# Reading a minibinder interface on a putative nitroreductase

The target is a bacterial putative nitroreductase TM1586 domain-containing protein: MFRFVAASDKRKPWHELFYLNDIDTFLNKENSGSFDTPLECVRIAPSASNKQPWRIIKDKDQNAFHFYLKRTPGYENIVKDIKLQNVDIGIAMCHFELMARELGLKGDWNVNDPHIKSGGMEYIVSWT

The starting design is a 79-residue minibinder: MRENVLYNFISAFADSDDPKIKEILKKMKKIAERAEKNGSFSEKDKKELKELLKELAKYVKDNPELEYRFYYALGYLLQ

Modelled complex:
Amino acid sequence: MFRFVAASDKRKPWHELFYLNDIDTFLNKENSGSFDTPLECVRIAPSASNKQPWRIIKDKDQNAFHFYLKRTPGYENIVKDIKLQNVDIGIAMCHFELMARELGLKGDWNVNDPHIKSGGMEYIVSWT
Amino acid sequence: MRENVLYNFISAFADSDDPKIKEILKKMKKIAERAEKNGSFSEKDKKELKELLKELAKYVKDNPELEYRFYYALGYLLQ
């Protein structure tokens, strides 16, 4: 039944996942530039228990996308040294990059923590 | 493009002088080469690669440049 499959399709809206410059301003498709499709690929990406813990801030001044983890308390490791929700960020990165490459968009991953208002979320990596 | 993810991960450790890390990377490279030749990762190679990543996890924990690449590779393998 298509309804059974649809239960696994519950995805957070753009305004919960994507922000402009800091967590006080929502990013919409009109403000995402050429990256609206890579961001949509992140939004619909699979995650452990469908937690969707990725949060992305588009930094207009640096022309960058900063990837953050909103960690679920108590939702920890499958194995001792491997954190499940960090793997979820890896999945988000793959979906973003593969679509960006398919579209011919330029950029690459780099650690460049902007130290901006992020509501206590964990900075992971940037695409510049 | 899947083997490209693993080659990129291996290249991130290219500067390591740790013999343990080098041995793990050598095994990962052989897996990547088999996957490239065969067009996909076999289930045996996926299992071996997951064990190698578990073994490597403790060495990347304190290095942000390596840590995000480690989780990228795992994320790629698990989808």

The target site combines a helical surface around Val87, Met93 and Cys94, a loop from Val79 to Lys83, and a patch formed by Trp109, Val111 and Val125. The binder meets it with helices 3 and 4.

All structures and binding outcomes here are computed, and none has been measured. Each variant is compared with the parent sequence, the best design up to that point.

## Y71Q and Y72S

What happens when two helix 4 tyrosines become smaller polar residues?

Result: The pair is predicted to destabilize the complex greatly. In the parent, Tyr71 hydrogen-bonds to the target's Lys83 backbone and touches Asn86 and Val87. Tyr72 covers target Met93, Cys94 and Trp109 and hydrogen-bonds to Glu97. The variant has no reliable placement, plausibly because so much ring surface is gone.

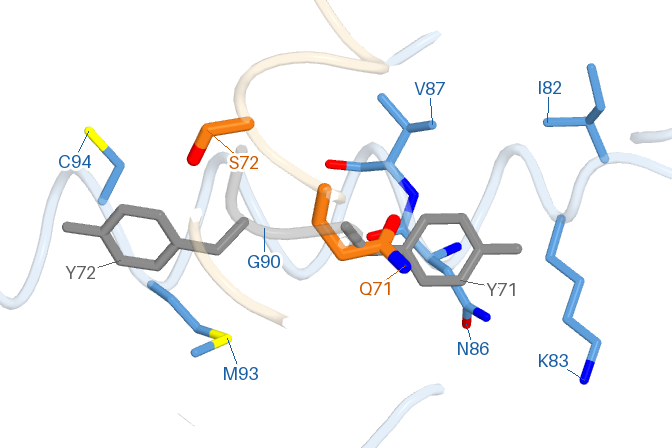
Y71Q and Y72S near target Lys83, Val87 and Met93, with old side chains gray, new ones orange and target residues blue. Dashes in these pictures mark polar contacts in a single prediction; a bond that most other predictions lack is treated as absent in the text.

## E65G, Y68L and Y76D

How does helix 4 respond to glycine, leucine and aspartate?

Result: A large destabilization is predicted, with no dependable binding mode. Binder Glu65 originally touches target Val111, Tyr68 lies against Met93, Trp109, Val111 and Val125, and Tyr76 meets Cys94. Glycine and aspartate both favor helices poorly, but the changes cannot be judged separately.

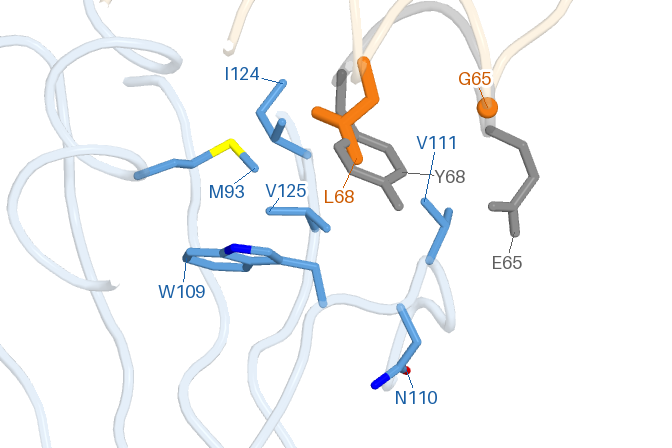
Y68L and E65G beside target Met93, Trp109 and Val111.

## A57H

What does histidine do at this helix 3 position?

Result: This single change is predicted to destabilize the complex severely. The parent's Ala57 rests against target Asp81, whereas the variant cannot be placed with confidence. A ring may crowd the loop.

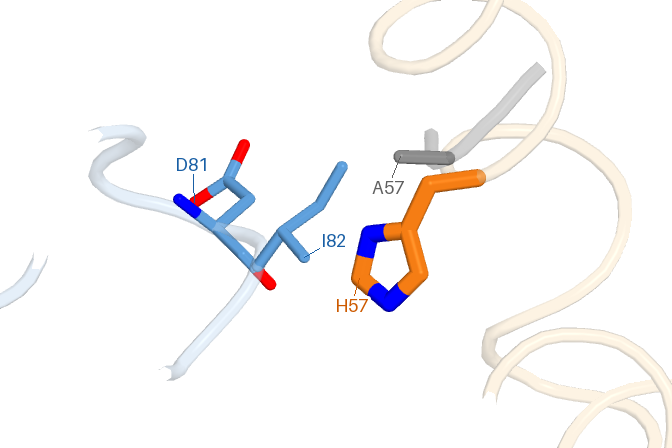
A57H beside target Asp81 and Ile82.

## P64I, E65M and Y72I

How do three nonpolar replacements in helix 4 fare?

Result: They are predicted to destabilize the complex greatly, leaving its arrangement uncertain. Binder Pro64 and Glu65 originally border target Val111. Isoleucine at 72 cannot reproduce tyrosine's hydrogen bond to target Glu97, one possible cause among several.

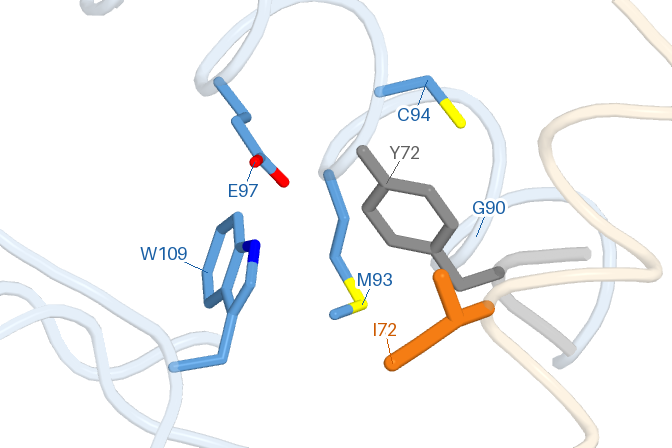
Y72I near target Met93, Cys94 and Glu97, with the variant laid onto the earlier design's pose.

## Y68M and Y76E

What follows when methionine and glutamate replace two helix 4 rings?

Result: Predicted stability is essentially unchanged, and the parent stays. Met68 keeps target Met93, Val111 and Val125 but loses Trp109, while Glu76 still touches Cys94. Binder Glu67 gains a salt bridge to target Lys83, as binder residues 64 and 65 leave Val111. Neither ring appears indispensable.

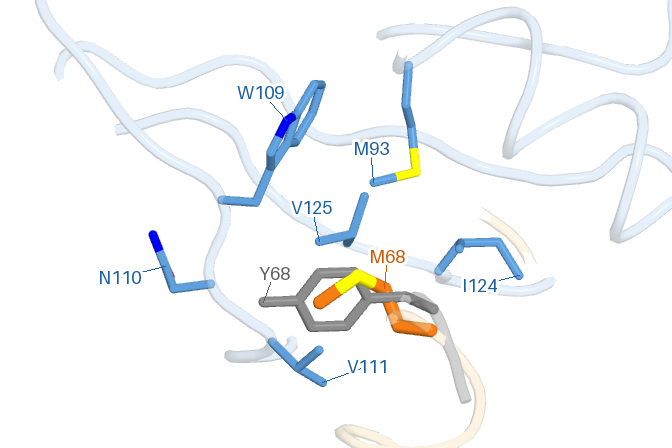
Y68M among target Met93, Trp109, Val111 and Val125.

## K54L and Q79F

What if a helix 3 lysine and the terminal glutamine turn hydrophobic?

Result: The complex is predicted to be strongly destabilized. Leu54 retains lysine's contacts with target Val79 and Ile82. Phe79 touches target His95 and Leu98, giving up glutamine's Ile91 contact and hydrogen bond to His95. Losing that bond, or the positive charge near target Asp81, could be responsible.

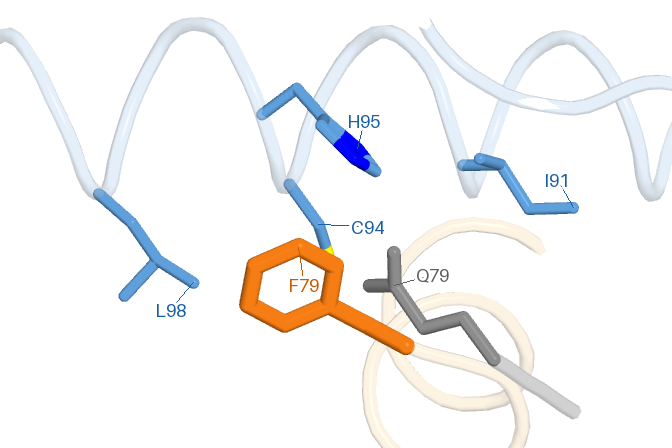
Q79F near target Ile91, His95 and Leu98.

## L74N

How does asparagine compare with leucine in helix 4?

Result: L74N alone is predicted to destabilize the complex sharply, and no trustworthy arrangement emerges. The parent's Leu74 nestles against target Ile82 and Val87, whose hydrocarbon side chains offer an amide no hydrogen-bond partner.

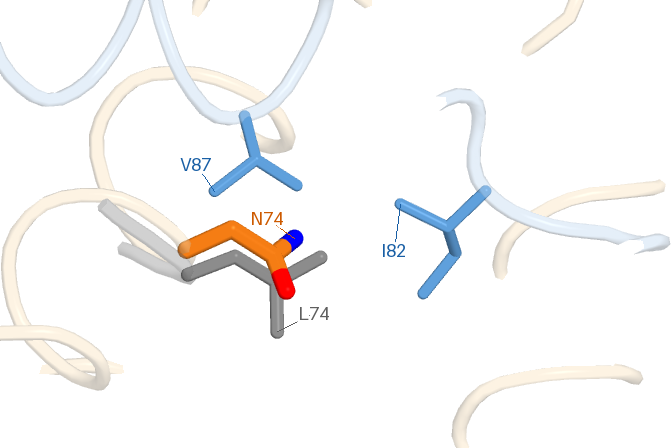
L74N beside target Ile82 and Val87.

## K58R, Y72F and Y76F

What comes of three conservative changes across helices 3 and 4?

Result: Together they are predicted to destabilize the complex greatly. Arg58 loses lysine's faint contact with target Asp81, and Phe76 stays on Cys94. Phe72, lacking a hydroxyl, loses the Glu97 hydrogen bond and also leaves Trp109. Binder Tyr71 shifts toward target Ile89 and Ile124, breaking its bond to the Lys83 backbone. The missing hydrogen bonds are plausible causes.

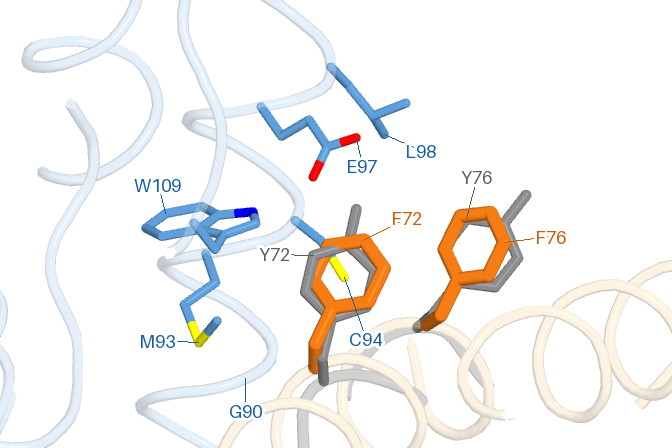
Y72F and Y76F near target Cys94, Glu97 and Trp109.

## K54R

Does it matter which positive side chain helix 3 presents here?

Result: Arginine is predicted to stabilize the complex, and this variant becomes the parent sequence. Lys54 touched target Val79 and Ile82. Arg54 keeps Val79, hydrogen-bonds to the Lys80 backbone and forms a salt bridge with Asp81. Binder Glu67 also pairs with target Lys83. Arginine's broad guanidinium group seems to suit the loop, despite Lys80's nearby positive charge.

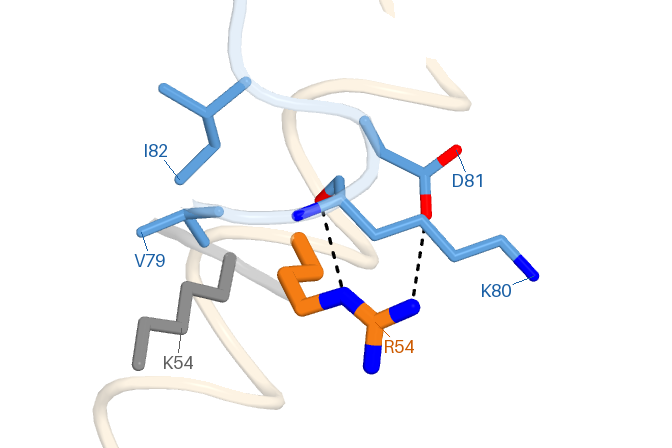
K54R beside target Val79, Lys80, Asp81 and Ile82.

## A57F

What does phenylalanine do at this helix 3 site?

Result: It is predicted to destabilize the complex. Phe57 presses against target Asp81 and Ile82, which alanine only grazes, but binder Arg54 loses Val79 and its Lys80 backbone bond. As with histidine, the ring's bulk may disturb the fit.

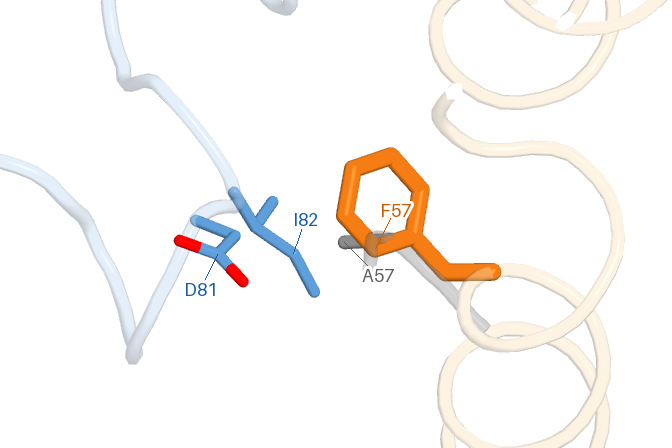
A57F beside target Asp81 and Ile82.

## K50R

What about arginine one turn before position 54?

Result: The change is predicted to destabilize the complex. Binder Lys50 touches target Val79, whereas Arg50 finds no lasting partner. Binder Arg54 again loses Val79 and its backbone bond, suggesting that neighbors influence its placement.

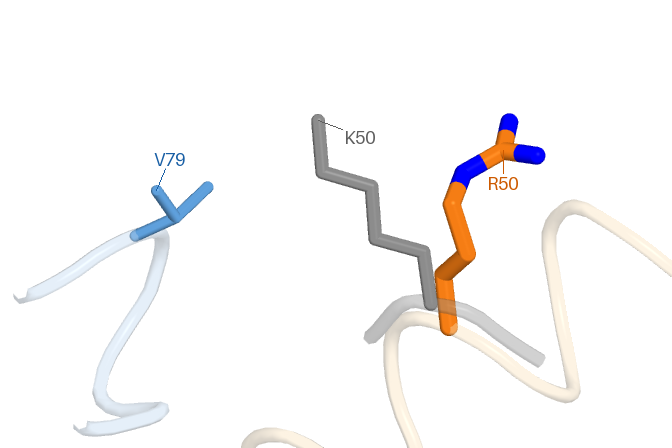
K50R near target Val79.

## K58E and L74T

How do a helix 3 charge reversal and a helix 4 threonine combine?

Result: A large destabilization is predicted, without a credible binding mode. The parent's Lys58 touches target Asp81, which could repel glutamate. Leu74 meets target Val87, and threonine offers less hydrophobic surface. Either change could contribute.

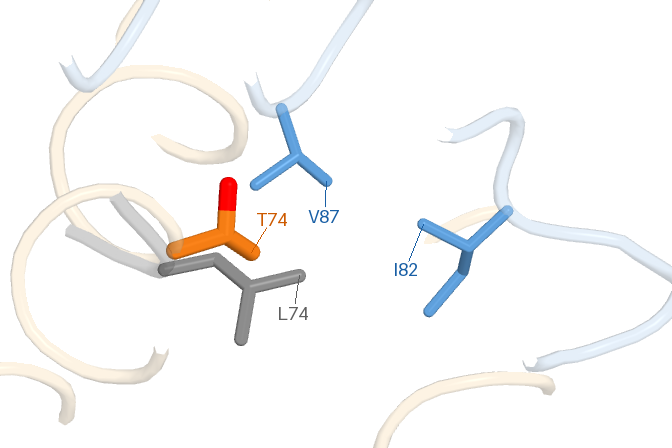
L74T near target Ile82 and Val87.

## E65R

What does reversing a charge early in helix 4 do?

Result: It is predicted to destabilize the complex. Arg65 touches target Val111 just as glutamate does, but binder Glu67 loses its salt bridge to target Lys83. The contacts do not explain how these events are linked.

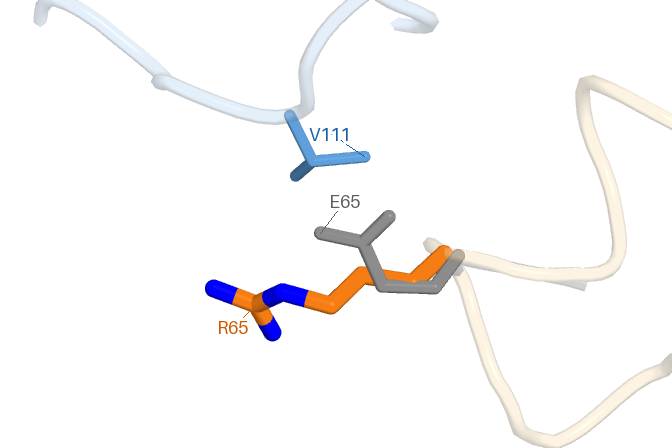
E65R beside target Val111.

## K50L and Y68M

What happens with leucine in helix 3 and methionine in helix 4?

Result: The pair is predicted to stabilize the complex, and both changes enter the parent sequence. Leu50 only brushes target Val79 and Ile82, where lysine leaned on Val79. Met68 again holds Met93, Val111 and Val125 without Trp109. Both side chains suit nonpolar surroundings, but the contacts show no clear source for the gain.

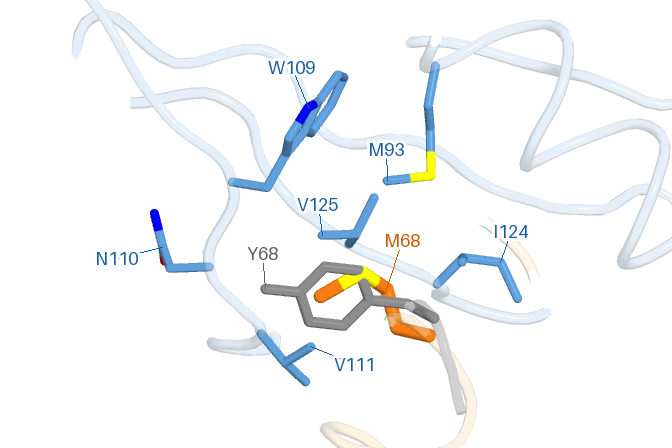
Y68M among target Met93, Trp109, Val111 and Val125.

## Y7R, K58Y and Y76M

How do changes spread over helices 1, 3 and 4 fare?

Result: This combination is predicted to stabilize the complex and is carried forward. Binder position 7 has no persistent target contact before or after. Tyr58 takes over lysine's contact with target Asp81, and Met76 keeps Cys94 but releases Leu98. Binder Arg54 loses its Asp81 salt bridge, so that pairing seems dispensable here. The contacts leave the improvement unexplained.

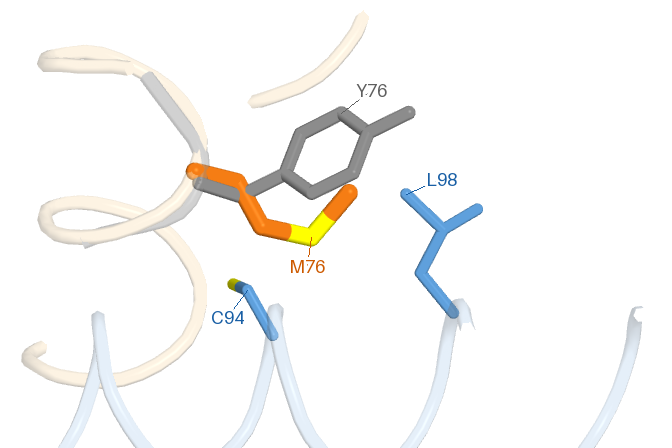
Y76M near target Cys94 and Leu98.

## L53F

What does a larger hydrophobic residue do at this helix 3 position?

Result: Predicted stability stays about level, so the parent is kept. Leucine and phenylalanine both merely skim target Ile82. Binder Arg54 regains its Asp81 salt bridge and Tyr72 touches target Trp109, without evident benefit.

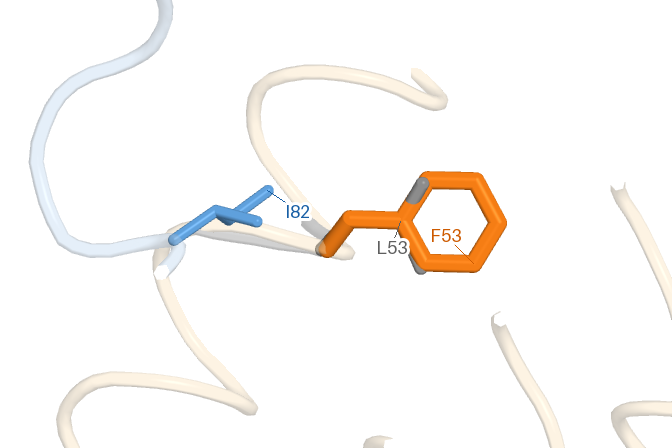
L53F near target Ile82.

## What the target wants

The best design carries Y7R, K50L, K54R, K58Y, Y68M and Y76M, and is predicted to form a far more stable complex than the starting design: MRENVLRNFISAFADSDDPKIKEILKKMKKIAERAEKNGSFSEKDKKELLELLRELAYYVKDNPELEMRFYYALGMLLQ

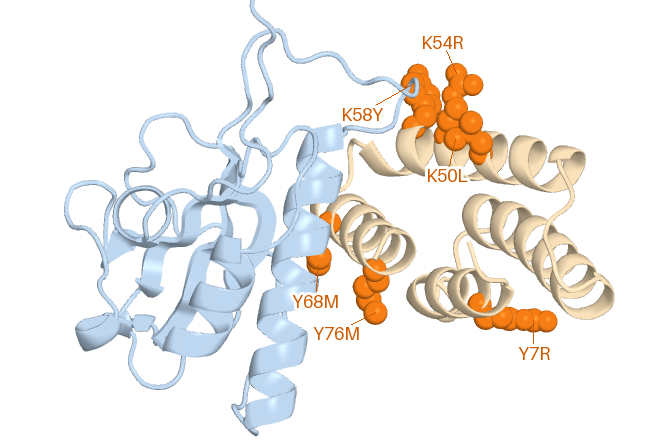
The final complex, with the target pale blue, the binder pale orange and the changed side chains as orange spheres.

On binder helix 4, the predictions favor hydrophobic Leu74 against target Val87, and tyrosines at 71 and 72 that combine packing with hydrogen bonds to the Lys83 backbone and Glu97. Methionine suits position 68, against target Met93, Val111 and Val125, and position 76, against Cys94. The favored design also keeps Glu65, pairs Glu67 with target Lys83 and hydrogen-bonds Gln79 to target His95.

On helix 3, they favor arginine at 54 to reach the target's Lys80 backbone, with a small alanine at 57. Leu50 and Tyr58 also fit beside the loop.

They disfavor rings at 57, polar residues at 74, and arginine at 50 or 65. Support for binder positions 50, 58, 68, 71, 72, 76 and 79 comes largely or wholly from combined changes, so those preferences are less certain.